Researcher: The target is the putative methyltransferase YcgJ from a Spirochaetaceae bacterium, possibly just one domain of it.

Target sequence: MELGPGPGYVGLELTKKISVTSLTGCEISPAMLSIAQKNASDYNFPAQYVVGSCMEMPFENESFDTVISNGSLHEWENPLEAFQEIHRVLRHGGRFCITDLRRDVNPLKKALVYYVTRPKEMRRGLLTSLNAAYTVSEIIELLRHSDLRNAIVTRNFFGLCIAGEK

The binder is an antibody Fv, with starting sequences: VH: EVQLVESGAEVVKPGASVKMSCKASGYDSTRSSIHWIKQTPGQGLEWIGAIYLYVGITSYTQKFKVKATLTSDKSSSTAYMQLSSLTSEDSAVYFCARMSLSNYYVMDYWGQGTSVTVSS VL: DIVMTQSPASLTVSLGQRATISCRASKSLSNTPPQYLHWYQQRPGQPPKLLIYLVSKLASGVPARFNGSGSGTDFTLNIHPVEEEDAATYYCQHKRNSIYTFGSGTKLEIK

Modelled complex:
């Protein structure tokens, strides 16, 4: 399952690289769901996209082998509830991977990301997302108080990755 | 032995505020939320809101967003609810309840209730 | 906003008979699985106690004479055979979008 797929390309490209029998997207925006469903048709992949919140996903317990999210974590109103929902919908032994920007990037790296971003119109939105993002330390603390507490948090140039197994 | 111990009964004047407490013990409260429920005599149960004791994240029913303020003290595993601008309609028993750790979103342990009486 | 309406508001049942309590949601719950519909029992002078969760699953220590069923907008709590200790008020409860809503309550009296 993909949380906050937007246009759906991350999940759909993943289906090209690994053997996946099904793809489900959970998105709060009906407009983005329409785009994602159209793109899935263009990929000829049986993807399903549903309207839902990551804090109350419209799926039964233990419904998915894998949950992914890219670029959405900083938008979650209550990330602790989202972590609990990710744990709930995963089957035993299921895996998760959550990636986002991080706020603990030094000013030089922020400036670099800002100036290399094209088209220029996207620079404002990127900076807003970066400033709204969590630090690695903040995410580790939230995970400690969740059922995903055994997750591994890593940092990269301007982002973070949360990965683990149920 | 999971326990939720609420503060004692309160008799207060209209227009005042009251702050009640709910102390959690006997479980790992750092992963669970405390919920507050109003019961008016002869009426049903009405959910007010919830707080995660350690991280302090709150949610409220729209009706209570102005009336109620939820806070916590993570060092003592205690949740607090403050009710402001009290009227006779706020006279009730107020329960705290724990969210179960089982991901079924059920309230499996409840406090004994705090009686609030608003009298002129 | 989902409103939970219970019927009847009050019910008197003879010992050993069947008590049937209804809970109706203002909107269908079957389009948002799981169906977070729970039942609580409140005896006089006591806090509520979890009875049934996820429509039909019995909480730990709850006797098999309690049965929950339903889907969509209509949910039912059945008690058969009714015993003296079952005299209480029963509430259904729903969760959606981190908001919890209790039903109006049904008072059960034993004749």

What is the site like?

Modeller: It is largely acidic, with helical residues such as L80, E81, E85, R88, E141 and H145 flanked by loops carrying E56 through N61 and D147. Antibody residues are marked heavy or light and numbered sequentially along each chain; unmarked residues are the target's. All structures and binding effects here are computed rather than measured, and may be mistaken.

Researcher: Heavy Y105, in CDR-H3, hydrogen-bonds to E85. What does heavy Y105H do?

Modeller: It is predicted to destabilize the complex severely, and no reliable pose emerges. The shorter histidine may be unable to reach E85 or fill the tyrosine's space. The starting sequence remains the working design.

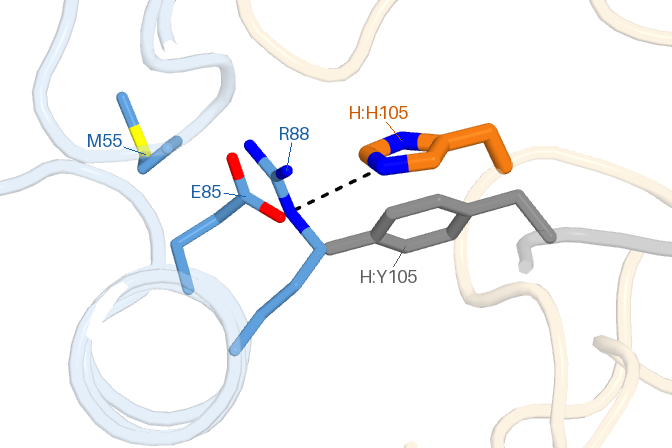
Heavy Y105H with target M55, E85 and R88; close-ups show the old side chain in gray, the new in orange and target residues in blue. Dashes in these pictures mark polar contacts in a single prediction; the text follows the consensus of the predictions, so the two can differ.

Researcher: Its neighbor, heavy Y104, only grazes N61. What about heavy Y104R?

Modeller: That is predicted to stabilize the complex. The arginine lies against Q84 and E85 and forms a salt bridge with E85, which probably outweighs the nearby positive charge of R88. This variant becomes the working design.

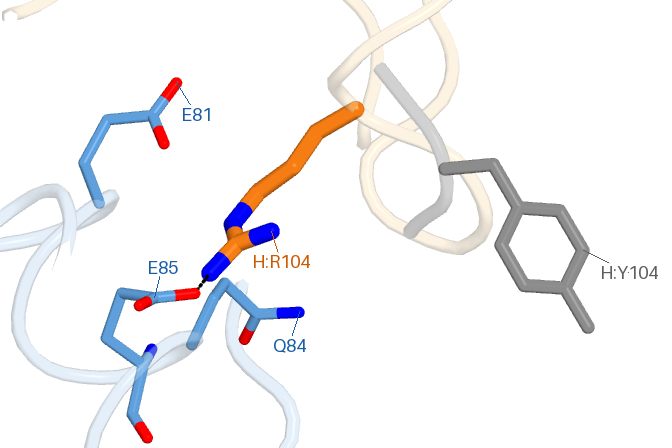
Heavy Y104R with target E81, Q84 and E85, the old binder laid onto the new pose.

Researcher: In CDR-L1, light Y36 now rests against E56. How does light Y36R fare?

Modeller: The prediction is a more stable complex, so the substitution is carried forward. Arginine keeps the E56 contact, hydrogen-bonds to the M57 backbone and pairs with E85, despite sitting near R88. Its long, charged side chain seems well suited to bridging the loop and the helix.

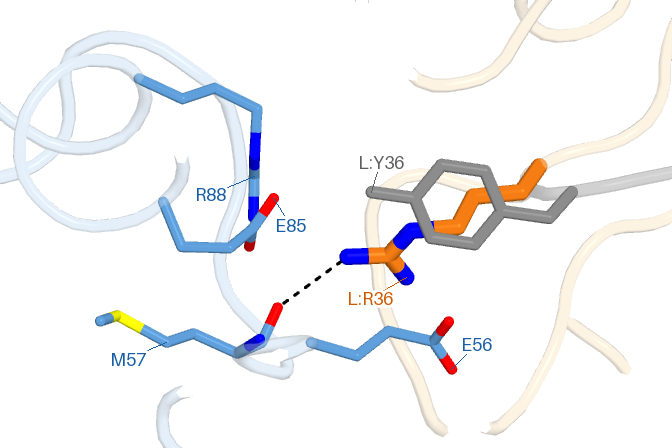
Light Y36R with target E56, M57, E85 and R88.

Researcher: Heavy R31, in CDR-H1, packs against H145 and forms a salt bridge with D147, close to the like-charged R149. Light K95, in CDR-L3, brushes E56. What if heavy R31Y and light K95Y come together?

Modeller: The pair is predicted to destabilize the complex greatly and is dropped. There is no trustworthy pose to inspect. Both substitutions remove positive charge facing an acidic surface, but this variant cannot apportion the blame.

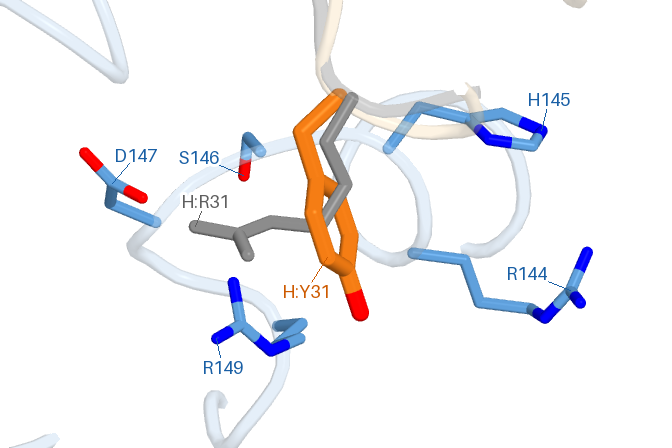
Heavy R31Y with target R144, H145, S146, D147 and R149.

Researcher: Light P34, in CDR-L1, sits against E60 and R88. And light P34Q?

Modeller: Destabilization is predicted, so proline stays. Glutamine retains E60 but loses R88, and contacts shift in the heavy chain too. Proline's ring restricts the backbone, so replacing it may loosen the loop.

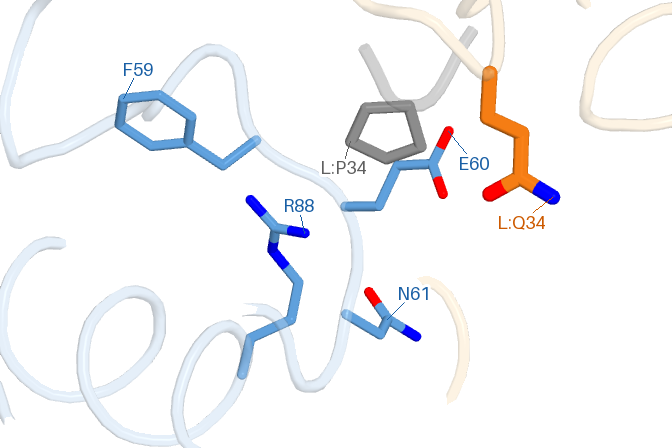
Light P34Q with target F59, E60, N61 and R88.

Researcher: What about heavy R31Y alone, replacing the arginine that meets H145 and D147?

Modeller: It is predicted to destabilize the complex, though less than the double substitution, and is not kept. Tyrosine packs against H145 and R149 and hydrogen-bonds to R149, but that apparently cannot replace the D147 salt bridge. The comparison suggests light K95Y added to the earlier loss.

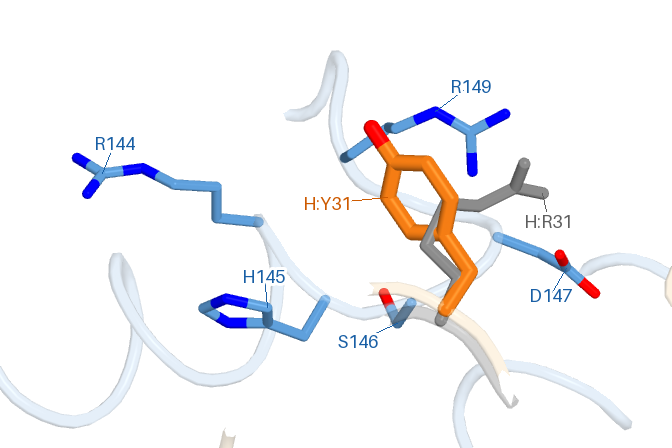
Heavy R31Y with target R144, H145, S146, D147 and R149.

Researcher: Light P33 nestles against P58 and E60, with a backbone-to-backbone hydrogen bond to F59. What happens with light P33Y?

Modeller: The complex is predicted to be less stable, and the working design stands. Tyrosine touches P58, F59 and E60 and gains a backbone hydrogen bond to R88, but the bond to F59 disappears. Meanwhile heavy R104 trades D147 for E85. Proline probably holds the backbone in the shape that pairs with the target loop.

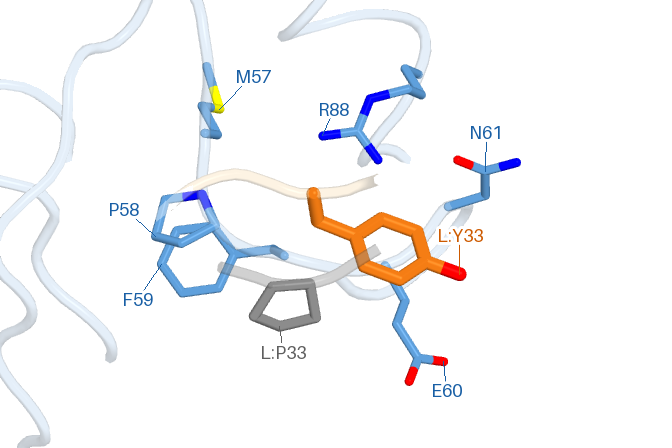
Light P33Y with target M57, P58, F59, E60, N61 and R88.

Researcher: Light L54, in CDR-L2, makes only glancing contact with N61. Does light L54V matter?

Modeller: Predicted stability is essentially unchanged, and leucine is retained. Valine has no consistent target contact, as might be expected at the edge of the interface. Heavy Y54 loses its contacts with E141, with no evident net cost.

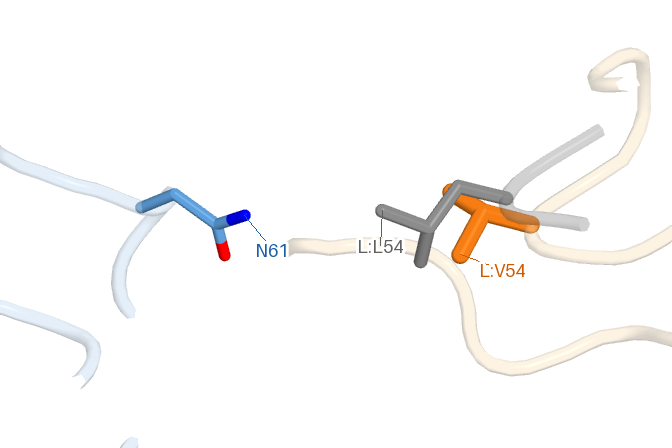
Light L54V with target N61.

Researcher: Back at light P33, with its hold on P58, F59 and E60, what does light P33I do?

Modeller: A large destabilization is predicted, so it is set aside. Isoleucine touches only E60, giving up both P58 and the F59 backbone bond. As with tyrosine, hydrophobic bulk seems a poor replacement for proline's geometry, and branching near the backbone may make the fit harder still.

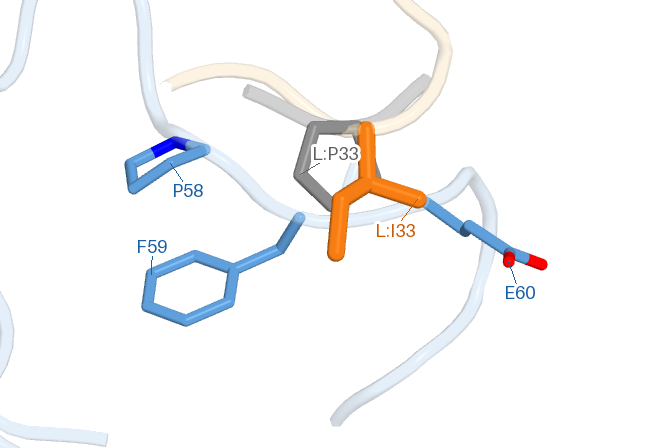
Light P33I with target P58, F59 and E60.

Researcher: Heavy V55, in CDR-H2, contacts L80 and L142. Heavy R104 now lies against Q84 and D147, forming a salt bridge with the latter. How about heavy V55F with heavy R104M?

Modeller: Together they are predicted to stabilize the complex, giving a new working design. Phenylalanine spreads across L80, E141, L142 and H145, while methionine settles against E81 and Q84. Heavy L101 also gains contact with L80, and heavy Y52 hydrogen-bonds to E81. Broader packing plausibly offsets the lost salt bridge, though neither substitution can be credited alone.

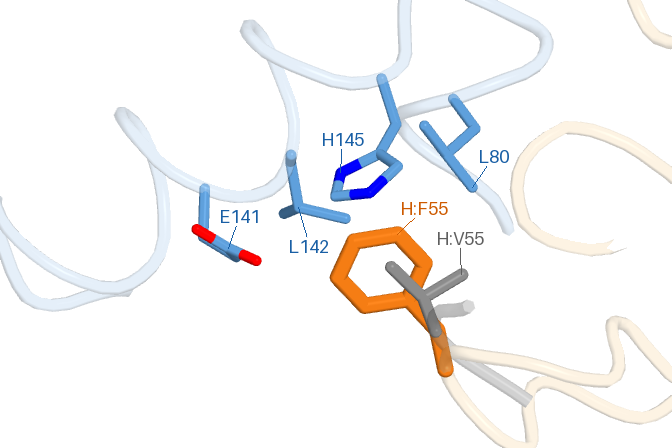
Heavy V55F with target L80, E141, L142 and H145.

Researcher: Light R36 engages E56, the M57 backbone and E85. What is the effect of light R36K?

Modeller: Lysine is predicted to destabilize the complex, so arginine stays. Only the packing against E56 survives. Charge alone appears insufficient: arginine's longer reach and broad guanidinium group probably let it meet M57 and E85 at once.

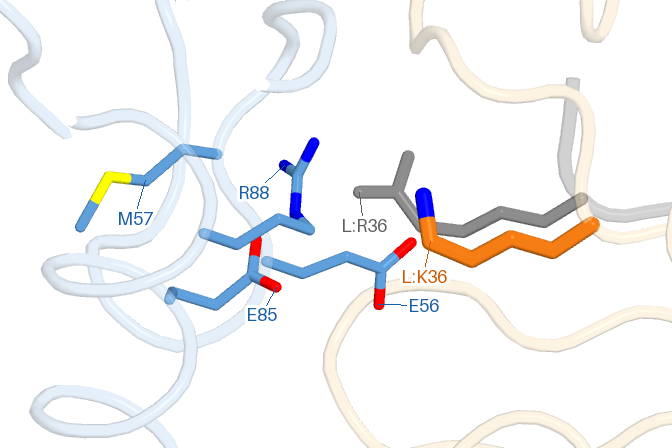
Light R36K with target E56, M57, E85 and R88.

Researcher: Light P34 now only skims F59, E60 and R88. What about light P34K?

Modeller: This is predicted to destabilize the complex and is not adopted. Lysine merely brushes N61, while light T32 loses P58, light P33 loses its F59 bond and light R36 loses its M57 bond. Taken with the glutamine variant, this suggests the proline matters mainly for positioning its neighbors.

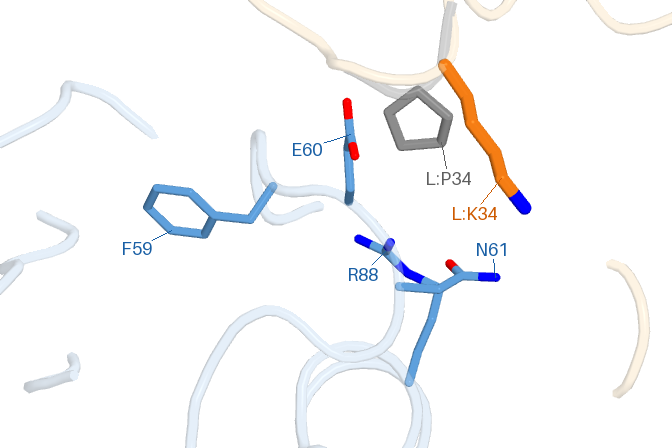
Light P34K with target F59, E60, N61 and R88.

Researcher: And light R36M, in place of the arginine spanning E56, M57 and E85?

Modeller: The predicted destabilization is large, and the working design is unchanged. Methionine makes no lasting contact with the target, and light K95 stops packing against E56. Tyrosine, lysine and arginine can all donate hydrogen bonds, whereas methionine's side chain offers this polar patch very little, which may explain the steep drop.

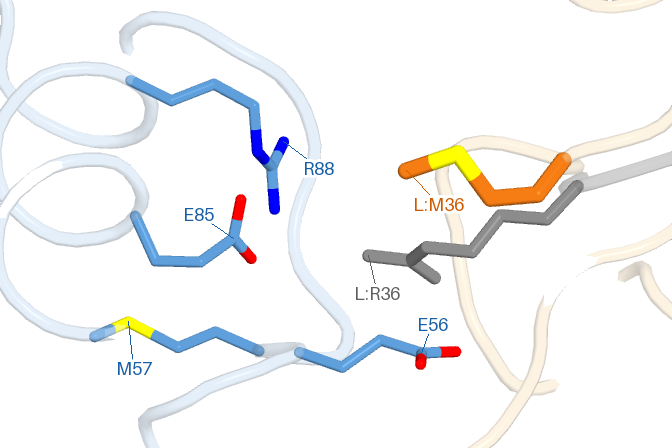
Light R36M with target E56, M57, E85 and R88.

Researcher: Heavy F55 covers L80, E141, L142 and H145, and nearby heavy I57 touches N78. What comes of heavy F55L with heavy I57R?

Modeller: The combination is predicted to destabilize the complex, and neither is kept. Leucine reaches only L80 and L142, while arginine leaves N78 to lie against E77 and hydrogen-bond to its backbone. Reduced packing is a plausible cause, but either substitution could be responsible.

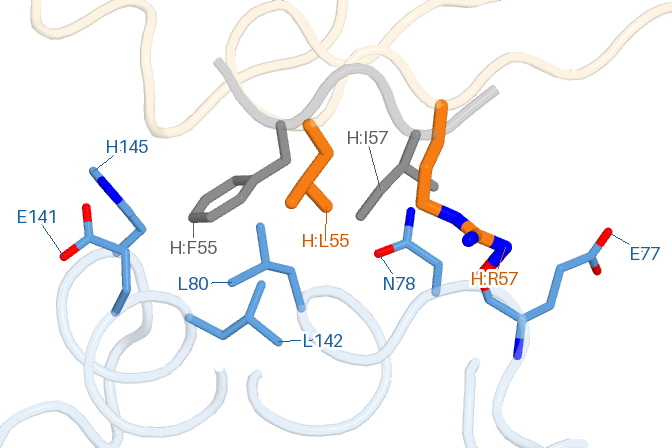
Heavy F55L and heavy I57R with target E77, N78, L80, E141, L142 and H145.

Researcher: Light K95 packs against E56 and forms a salt bridge with it. What does light K95E do?

Modeller: It is predicted to destabilize the complex sharply, leaving no dependable pose, so lysine remains. Reversing the charge likely turns attraction to E56 into repulsion. That fits the earlier hint from light K95Y that this position needs its positive charge.

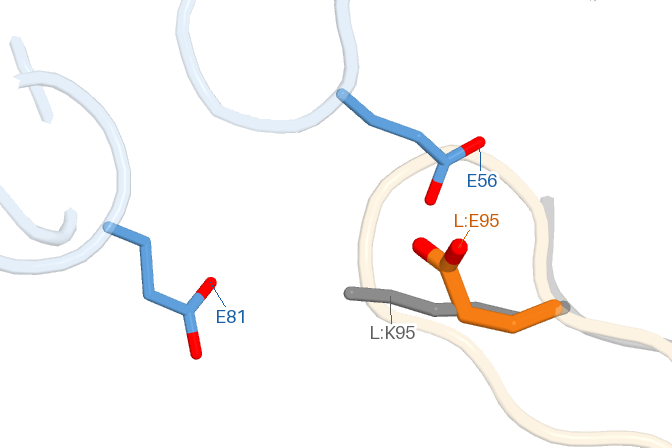
Light K95E with target E56 and E81, the variant laid onto the earlier design's pose.

Researcher: Heavy Y52, in CDR-H2, rests on L80 and E81 and hydrogen-bonds to E81. How does heavy Y52F compare?

Modeller: The predicted effect on stability is about neutral, and tyrosine stays. Phenylalanine loses the hydrogen bond but keeps the packing and adds N78. The ring seems to matter more than the hydroxyl.

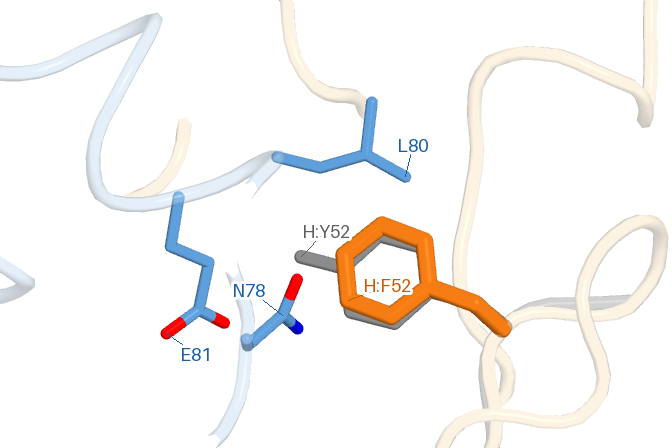
Heavy Y52F with target N78, L80 and E81.

Researcher: Heavy Y54 lies against E141 and H145, with a hydrogen bond to E141. And heavy Y54F?

Modeller: It is predicted to leave the complex about as stable as before, so the working design stands. The ring still meets both residues. The lost hydrogen bond may be worth little because water competes for the same partners.

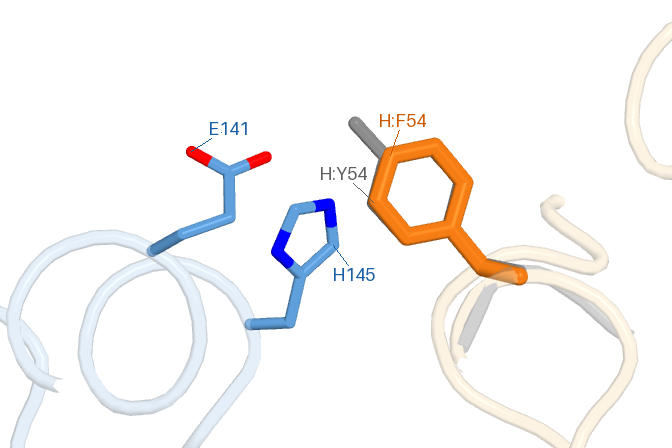
Heavy Y54F with target E141 and H145.

Researcher: Which design comes out best overall?

Modeller: The one carrying heavy V55F, heavy Y104M (by way of arginine) and light Y36R. It is predicted to form a far more stable complex than the starting design, with moderate confidence in the modelled interface.

Final sequences: VH: EVQLVESGAEVVKPGASVKMSCKASGYDSTRSSIHWIKQTPGQGLEWIGAIYLYFGITSYTQKFKVKATLTSDKSSSTAYMQLSSLTSEDSAVYFCARMSLSNMYVMDYWGQGTSVTVSS VL: DIVMTQSPASLTVSLGQRATISCRASKSLSNTPPQRLHWYQQRPGQPPKLLIYLVSKLASGVPARFNGSGSGTDFTLNIHPVEEEDAATYYCQHKRNSIYTFGSGTKLEIK

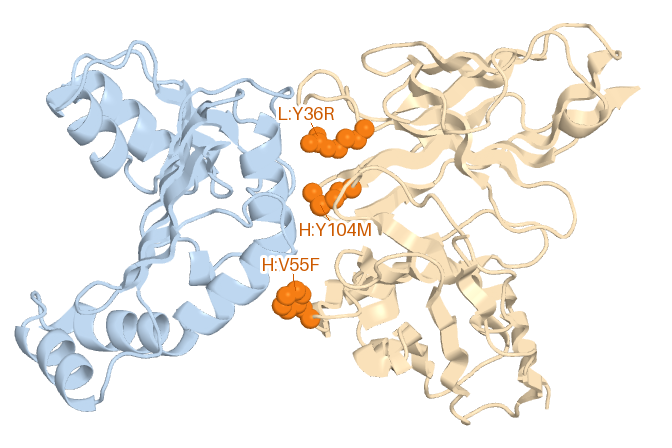
The whole final complex, with the target in pale blue, the binder in pale orange and side chains that differ from the start as orange spheres.

Researcher: So what does this target want from a binder?

Modeller: The predictions favor positive charges placed against its acidic residues: heavy R31 at D147, light K95 at E56, and light R36 between the M57 backbone and E85, where even lysine falls short. They favor prolines at light 33 and 34, which appear to shape the loop that meets P58 through E60.

Against the helices, they favor aromatic packing. Tyrosine and phenylalanine serve about equally at heavy 52 and 54, and heavy F55 over L80 and L142 is favored in combination with heavy M104 against E81 and Q84. Light 54 tolerates a smaller side chain.

The changes to avoid, by these predictions, are removing or reversing the charges at heavy 31, light 36 and light 95, replacing either proline, and exchanging heavy Y105 for histidine.